# Reading an antibody interface, mutation by mutation

The surface covered by this antibody Fv consisted of several helical stretches and an adjoining loop on a bacterial Death-on-curing family protein. All structures and binding effects described here were computed, and none was tested experimentally.

Target sequence: MNYIDIEFALKVHDMIIEKSGGMAGIKDQGQLESVLTHIQNDIYYPGFEDKLTHLIFSIIQFHMFIDGNKRTSISLGLYFMNLNHYTFADDDFILNMEDIVVGVAEGKITKLELKDLLTQLLK

Starting Fv: VH: QVQLVQSGAEVKKPGASVKVSCKAFGYSFEDSLIHWVRQAPGQGLEWVGWIRIYNGDTNYAQKFQGRVTMTRDTSISTAYMELSRLRSDDTAVYYCARFDLEGYEKEIWGQGTMVTVSS VL: DIQMTQSPSSVSASVGDRVTIACRASESNSKFLNWYQQRPGKAPQLLIYAVSSLQSGVPSRFSGSGSGTDFTLTINSLQPEDFATYYCQQEHNSRVTFGGGTKLEIK

Backbone model:
């Protein structure tokens, strides 16, 4: 299992803000560091889908960045998938996830529902 | 307020069983994993096992294999630990705990349940 | 299950002192070695996770280090609230083991 390091995650966010606009910056780097470390714990996150779900959900729900949380969650999720040999066209993942991450941000999609959706996408 | 509330103290005879409950308040119970940890009087912490709430998967310390059963009832946000064939050295305070799953959620311990095993 | 040995079993120190507590695993372990603090009459609290990462809200005077089978908790400039019992805890093969504890007492 290959994992995202914090420096790369921050770089991805910087690139998203450069492309899309909005305010740069991270509200709590310690939260992001914690998430990136804890997904490595197989007691709590035994499957890749558990780890991916926690990563995406946490970035959105805890508003880790000033702006670009939804897009950053998608991009880091895709990178995490690619690191672990879940290969599909990047555009397909992004397209499938756009409404999903809005649903998570609005409280319409629970963490377990997100896991179910991501599990289907990983097939 | 986020908390874990345990059932009251128990006094048991050797050979009996005890079932301790742990009710969760104020957070998404289904998304959590509950540990059971005991502490005999004047002694250190001893891990008993964990239960993953959403699917009921368990893992127990080798010492307790065959004597402990952990269950949950998500409809009432409650986890259970049952310990059978009690011995005097099972006398301890039994805690349920949600260890920090996500690094920003508060670690929560129940208040503890004293189980006394005496003849 | 892995055995965890803490040393010393107790240590006396004064406010402002630097203290180190050692933890040894019986086997080379995963990176999920944690440190807990238990104050008298209170439930334990997580201090350090994954060997060296500070839990949110834990003062920076606490630090963790180590690898393989040997791990250390360091407390710089002890404060009155730091007099407690400290446990290392390892997560390995989906199971958990606590060390025997180190009681830190006021001198």
């Amino acid at each position: 299992m290959n994992y995202i390091d914090i420096e790369f995650a921050l770089k991805v966010h910087d690139m998203i803000i450069e492309k899309s606009g909005g305010m740069a910056g991270i509200k709590d780097q310690g939260q992001l560091e914690s998430v990136l470390t804890h997904i490595q714990n197989d007691i709590y996150y035994p499957g890749f889908e558990d780890k991916l779900t926690h990563l995406i959900f946490s970035i959105i729900q805890f508003h880790m960045f000033i702006d670009g949380n939804k897009r950053t969650s998608i991009s880091l999720g895709l990178y995490f998938m690619n690191l672990n040999h879940y290969t599909f066209a990047d555009d397909d993942f992004i397209l499938n996830m756009e409404d999903i991450v809005v649903g998570v941000a609005e409280g319409k999609i629970t963490k377990l529902e997100l896991k179910d959706l991501l599990t289907q996408l990983l097939k | 307020q986020v908390q874990l509330v345990q059932s009251g103290a128990e006094v048991k005879k050797p050979g009996a069983s005890v079932k301790v409950s742990c009710k969760a308040f104020g957070y998404s119970f289904e998304d959590s994993l509950i540990h059971w940890v005991r502490q005999a009087p004047g002694q250190g912490l001893e891990w008993v096992g964990w239960i993953r709430i959403y699917n009921g998967d368990t893992n127990y310390a080798q010492k307790f294999q065959g004597r402990v059963t952990m269950t949950r009832d998500t409809s009432i946000s409650t986890a259970y630990m049952e310990l059978s064939r009690l011995r005097s050295d099972d006398t301890a305070v039994y805690y349920c705990a949600r260890f920090d799953l996500e690094g920003y959620e508060k670690e929560i311990w129940g208040q503890g349940t004293m189980v006394t095993v005496s003849s | 299950d892995i055995q965890m040995t803490q040393s010393p079993s107790s240590v006396s120190a004064s406010v402002g002192d630097r203290v180190t507590i050692a933890c040894r695993a019986s086997e080379s372990n995963s990176k999920f070695l944690n440190w807990y603090q238990q104050r008298p009459g209170k439930a334990p609290q997580l201090l350090i996770y994954a060997v060296s990462s500070l839990q949110s809200g834990v003062p920076s005077r606490f630090s963790g280090s180590g690898s393989g089978t040997d791990f250390t908790l360091t407390i710089n400039s002890l404060q009155p609230e730091d007099f407690a019992t400290y446990y290392c805890q390892q997560e390995h093969n989906s199971r958990v083991t606590f060390g025997g504890g180190t009681k830190l007492e006021i001198k």

Antibody residues carry H: for the heavy chain or L: for the light chain, numbered sequentially along each, while target residues have no prefix. Each mutant was compared with the parent sequence, the best design up to that point.

## Mutant 1: H:L33Y/L:Y49Q

H:L33 in CDR-H1 lay against the target's loop residues I43 and Y44, and framework residue L:Y49 against H38. Swapped into the parent sequence, H:L33Y/L:Y49Q severely impaired predicted binding. No reliable binding mode emerged. Tyrosine may have crowded the loop, but the two effects could not be separated.

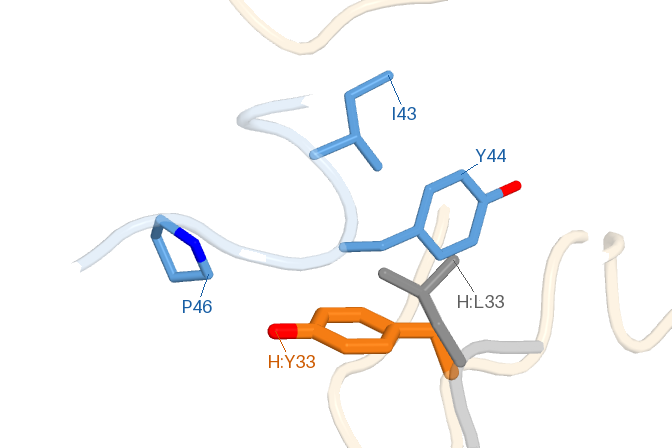
H:L33Y overlaid on the parent pose, with the old side chain gray, the new one orange and target I43, Y44 and P46 blue. Only one of the repeated predictions is pictured each time, with dashes for its possible hydrogen bonds; the text counts only contacts that most of the models share.

## Mutant 2: H:R52M/H:Y104V

H:R52 in CDR-H2 hydrogen-bonded to the I43 backbone and touched P46, while H:Y104 in CDR-H3 met Q31 and F62. Modeled binding strength for H:R52M/H:Y104V seemed far lower than the parent's. The complex was uncertain, but losing either a hydrogen-bond donor or an aromatic ring could have contributed.

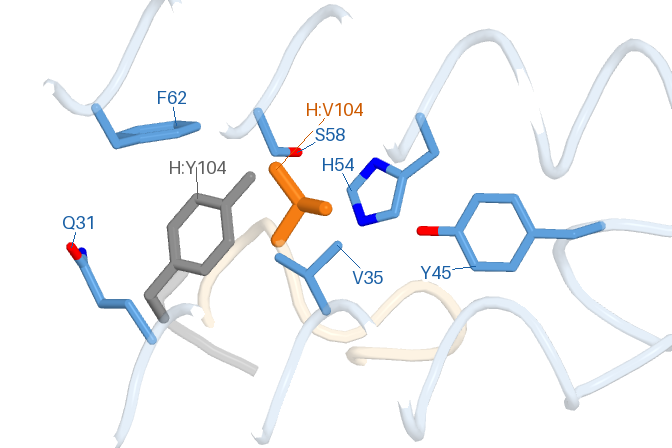
H:Y104V overlaid on the parent pose near target Q31, V35, H54 and F62.

## Mutant 3: L:K31I

L:K31 in CDR-L1 hydrogen-bonded to Q40. Predicted binding with L:K31I held, and the parent was retained. Isoleucine only grazed Q40, while H:E102 gained contact with Y45. The lysine's bond probably contributed little.

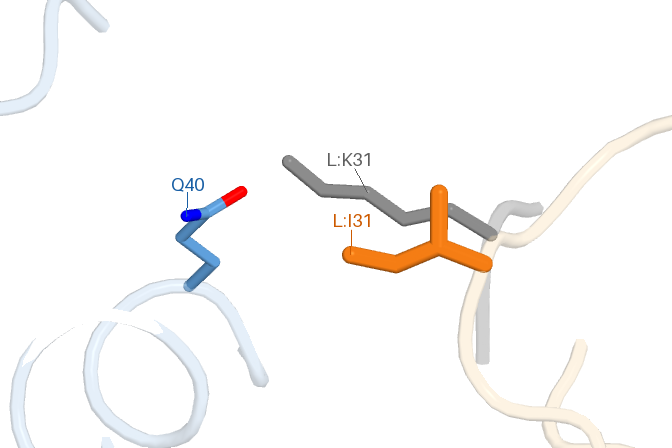
L:K31I beside target Q40.

## Mutant 4: H:R52K

H:R52K kept the positive charge of the arginine that engaged I43 and P46. Predicted affinity went down sharply. The antibody could not be placed reliably, which suggested that charge alone did not replace arginine's broad, hydrogen-bonding guanidinium group.

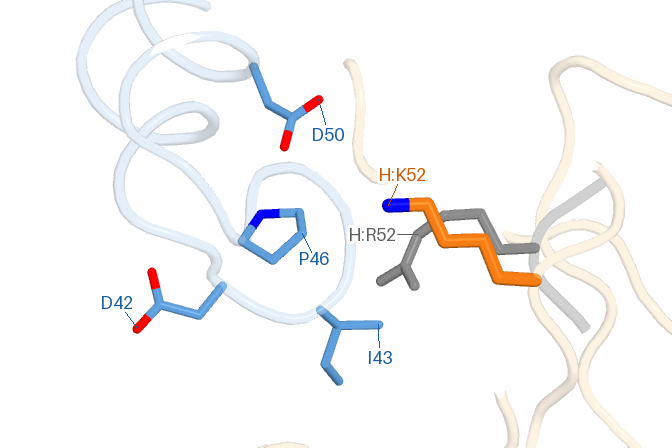
H:R52K near target D42, I43, P46 and D50.

## Mutant 5: H:L33S

H:L33S put a small polar residue where leucine touched I43 and Y44. The substitution greatly weakened computed binding. No dependable structure resulted, but serine presumably offered too little nonpolar surface to these side chains.

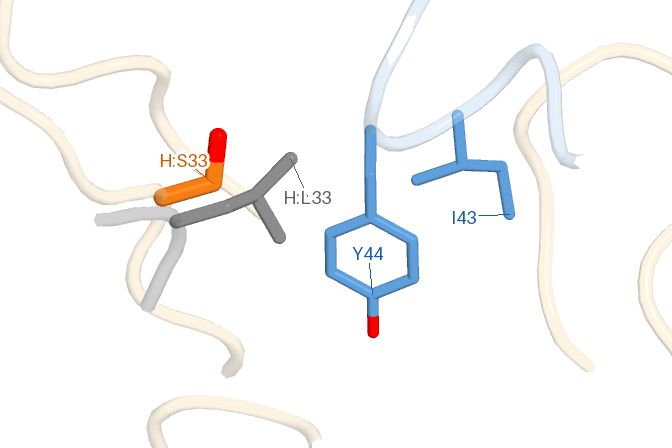
H:L33S overlaid on the parent pose beside target I43 and Y44.

## Mutant 6: L:S94L

L:S94 in CDR-L3 scarcely reached I43. Modeled binding strength for L:S94L appeared higher, and this became the parent sequence. Leucine rested against D42 and I43, probably burying enough of the loop to outweigh a lost hydrogen bond between H:Y54 and K115.

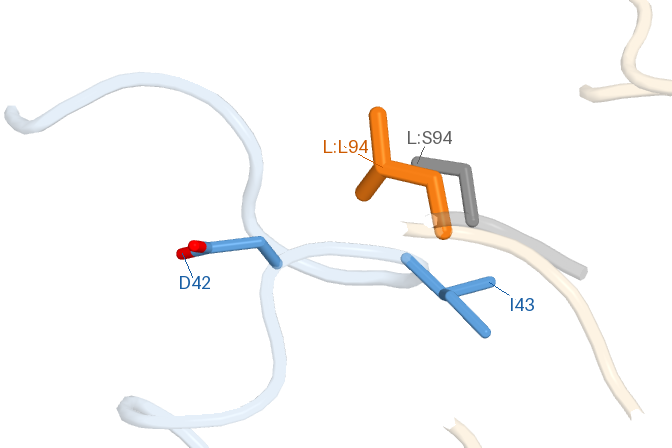
L:S94L beside target D42 and I43.

## Mutant 7: H:D100G/H:Y104F

In CDR-H3, H:D100 had no consistent target contact, while H:Y104 touched Q31, H54 and F62. Predicted binding with H:D100G/H:Y104F improved, and both mutations were kept.

Glycine also lacked a steady contact, but phenylalanine met Q31, V35, S58, F62 and M64. L:E91 gained a hydrogen bond to Y44, whereas those from the H:L101 backbone to H38 and from H:E102 to Y45 disappeared, as did L:Y49's contact with H38. The largely nonpolar patch may have preferred a ring without a hydroxyl, or glycine may have relaxed the CDR. Neither mutation was tested alone.

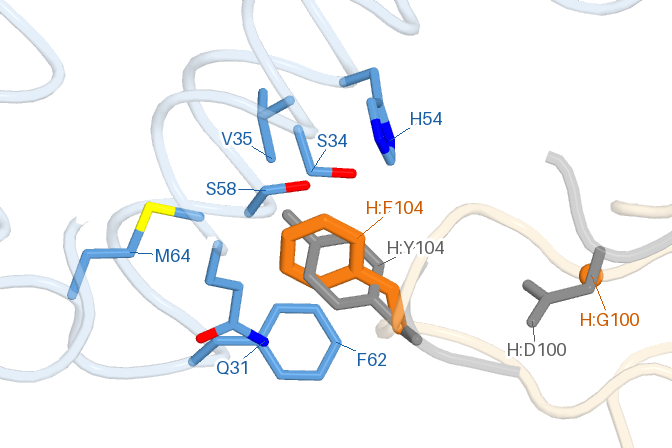
H:D100G/H:Y104F with target Q31, V35, S58, F62 and M64.

## Mutant 8: H:F99L

H:F99 in CDR-H3 only brushed Y44. Predicted affinity for H:F99L went up, so it was carried forward. Leucine touched Y44 just as lightly, while the H:G100 backbone gained a hydrogen bond to H38 and H:L101 lost its packing there. The direct contact did not explain the gain, which may have come from a shift in CDR-H3.

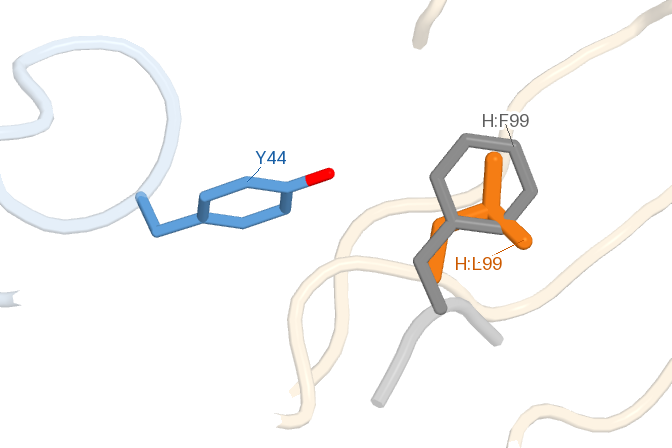
H:F99L beside target Y44.

## Mutant 9: H:E102M/L:F32T

H:E102 in CDR-H3 leaned on H38, and L:F32 in CDR-L1 covered T37, Q40 and N41. Introduced together, H:E102M/L:F32T badly impaired predicted binding. The models gave no trustworthy arrangement, so the cause could have been the missing carboxylate, the missing ring or both.

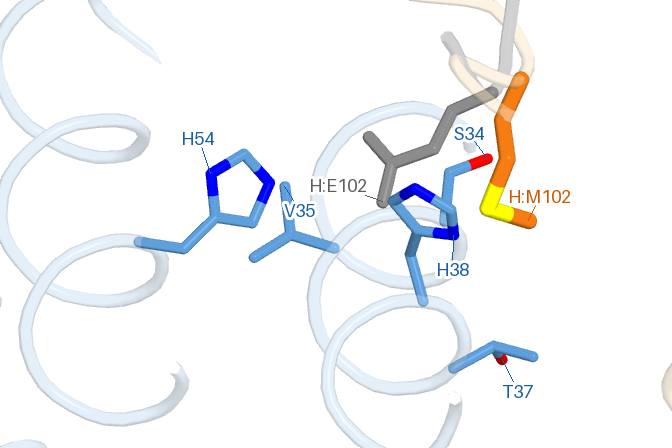
H:E102M near target S34, V35, H38 and H54.

## Mutant 10: H:L33E

H:L33E placed a charge where leucine met I43 and Y44. Computed binding strength was far below the parent's. Glutamate retained only Y44, against which L:E91 now also packed. Removing water from a carboxylate in these nonpolar surroundings was probably costly.

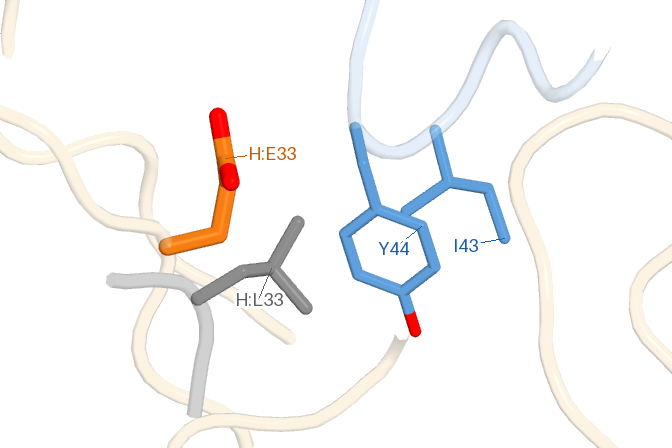
H:L33E beside target I43 and Y44.

## Mutant 11: L:F32M

L:F32M replaced the ring spanning T37, Q40 and N41 with a flexible chain. Predicted binding worsened greatly. Methionine kept Q40 and N41 but lost T37. L:Y49 picked up T37 and H38, while H38 lost its hydrogen bond to H:G100 and its contact with H:E102. Hydrophobicity alone apparently could not replace the ring's shape.

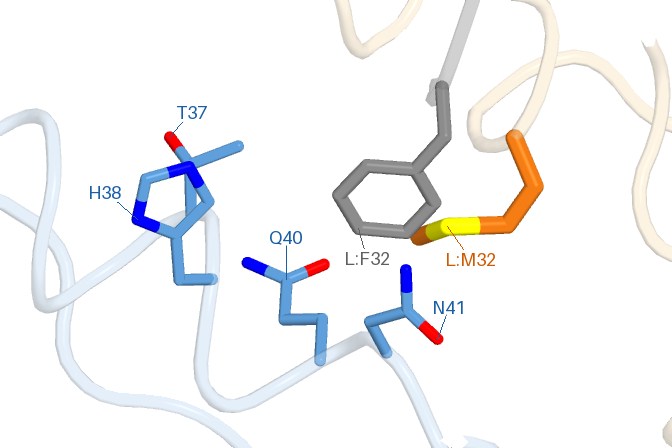
L:F32M with target T37, H38, Q40 and N41.

## Mutant 12: H:Y54H/H:F104I

In the current parent, H:Y54 in CDR-H2 again hydrogen-bonded to K115, and H:F104 contacted Q31, V35, F62 and M64. Predicted affinity for H:Y54H/H:F104I fell steeply. Histidine hardly reached K115, and isoleucine kept only V35 and F62. Either smaller side chain could have loosened the fit.

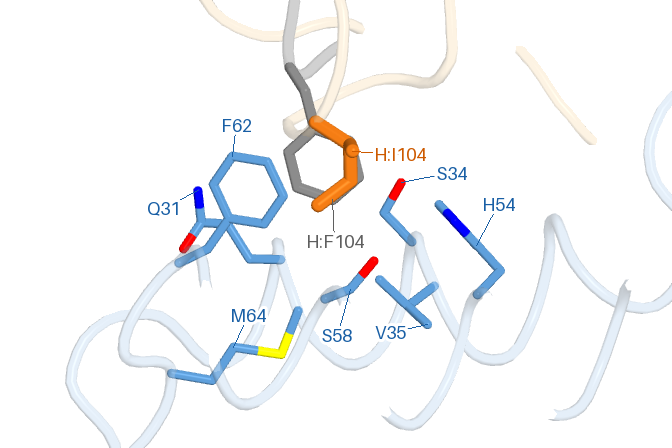
H:F104I among target Q31, V35, F62 and M64.

## Mutant 13: H:L99E

H:L99 made only glancing contact with Y44. Placed in the parent sequence, H:L99E strongly reduced modeled binding. Glutamate did pack against Y44, but the likely penalty for burying its charge would have outweighed that contact.

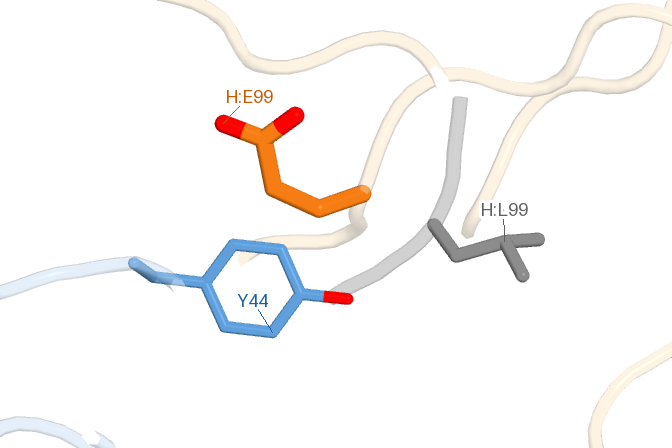
H:L99E beside target Y44.

## Mutant 14: H:D31E

H:D31 in CDR-H1 skimmed L112. Predicted binding strength for H:D31E seemed level with the parent's, and aspartate stayed. The longer glutamate touched L112 and hydrogen-bonded to its backbone, contacts that brought no evident advantage.

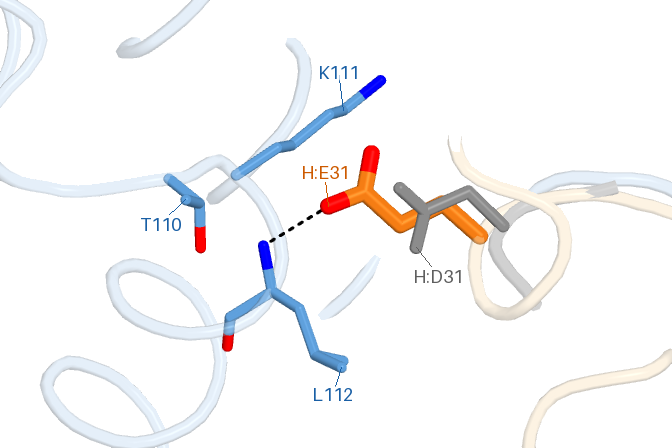
H:D31E near target T110, K111 and L112.

## Mutant 15: H:E30L/H:L33V

H:E30 in CDR-H1 had no stable target partner, while H:L33 sat against I43 and Y44. Computed binding with H:E30L/H:L33V improved, and the pair entered the parent sequence. The new leucine reached L112, and valine kept only Y44. Added hydrophobic contact with L112 was a plausible cause, although neither mutation's share was isolated.

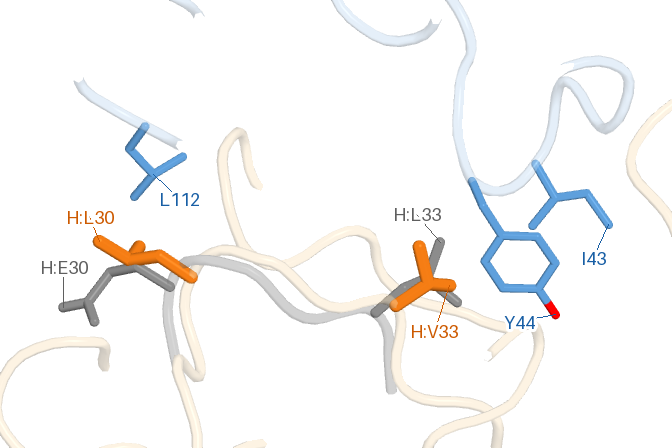
H:E30L/H:L33V with target I43, Y44 and L112.

## Mutant 16: H:W50Q/L:F32Y

H:W50 in CDR-H2 pressed against I43, and L:F32 against T37, Q40 and N41. Predicted affinity for H:W50Q/L:F32Y dropped a long way. No convincing complex formed in the models. Glutamine may have left I43 uncovered, or the tyrosine hydroxyl may have lacked room.

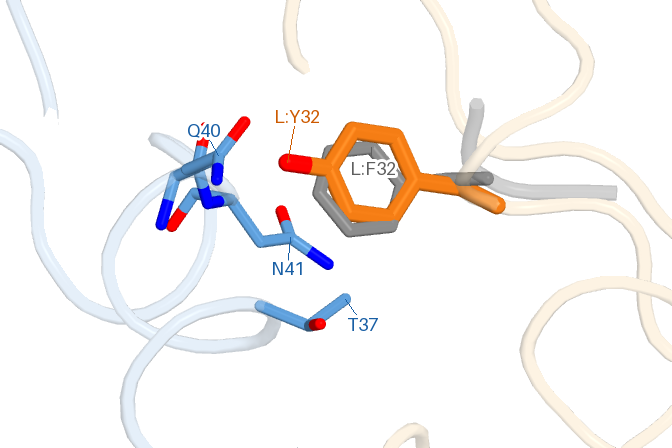
L:F32Y near target T37, Q40 and N41.

## Mutant 17: H:D31Y/L:F32L

H:D31 now packed against K111 and formed a salt bridge with it, while L:F32 still covered T37, Q40 and N41. Swapping in H:D31Y/L:F32L severely weakened predicted binding.

Tyrosine contacted L112 instead of K111, and leucine kept only N41. H:L30 and H:Y54 lost L112, and H:E102 lost a hydrogen bond to target H54. These losses probably outweighed new packing of H:V33 on I43 and a hydrogen bond from the H:L99 backbone to Y44, though neither mutation could be singled out.

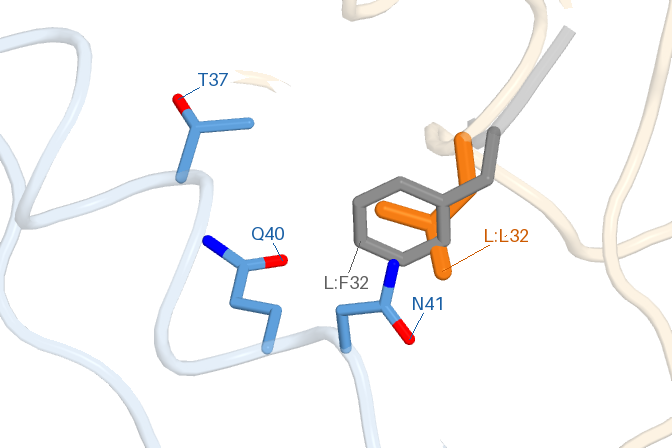
L:F32L near target T37, Q40 and N41.

## What this target wanted from a binder

Mutant 15 was the best design overall. It carried H:E30L/H:L33V/H:F99L/H:D100G/H:Y104F/L:S94L and was predicted to bind far better than the starting Fv, with a confidently modeled interface.

Final Fv: VH: QVQLVQSGAEVKKPGASVKVSCKAFGYSFLDSVIHWVRQAPGQGLEWVGWIRIYNGDTNYAQKFQGRVTMTRDTSISTAYMELSRLRSDDTAVYYCARLGLEGFEKEIWGQGTMVTVSS VL: DIQMTQSPSSVSASVGDRVTIACRASESNSKFLNWYQQRPGKAPQLLIYAVSSLQSGVPSRFSGSGSGTDFTLTINSLQPEDFATYYCQQEHNLRVTFGGGTKLEIK

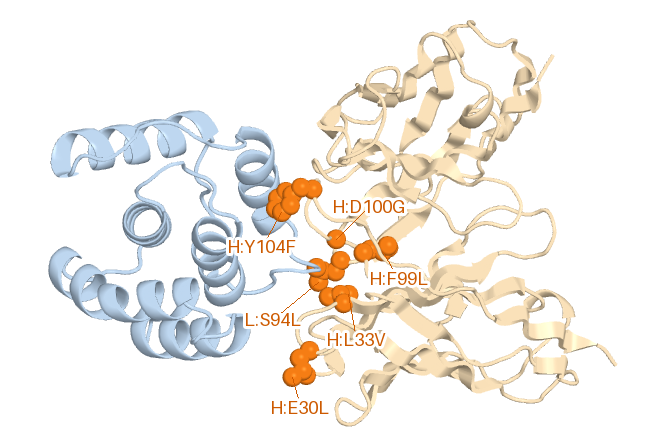
The final complex, with the target pale blue, the antibody pale orange and side chains that differ from the start as orange spheres.

The predictions favored nonpolar cover for the target's loop, with H:W50 on I43, leucine at L:94 on D42 and I43, and a modest aliphatic residue at H:33 on Y44. Hydrogen bonds surrounded this packing, from arginine at H:52 to the D42 and I43 backbone, from H:H35 to Y44 and from L:E91 to N41. The last two antibody positions were never varied.

On the helices, the models preferred phenylalanine at L:32 across T37 and Q40. The best design also set phenylalanine at H:104 against V35 and F62, leucine at H:30 against L112 and aspartate at H:31 beside K111. Its CDR-H3 carried leucine at H:99 and glycine at H:100, with H:E102 hydrogen-bonding to S34, H38 and H54.

Single mutations argued against serine or glutamate at H:33, glutamate at H:99, lysine at H:52 and methionine at L:32. Smaller aliphatic residues at H:104 and other replacements at L:32 also fared poorly, but only in pairs. Overall, predicted binding appeared to depend more on side-chain shape and on keeping charge out of nonpolar sites than on simply adding contacts.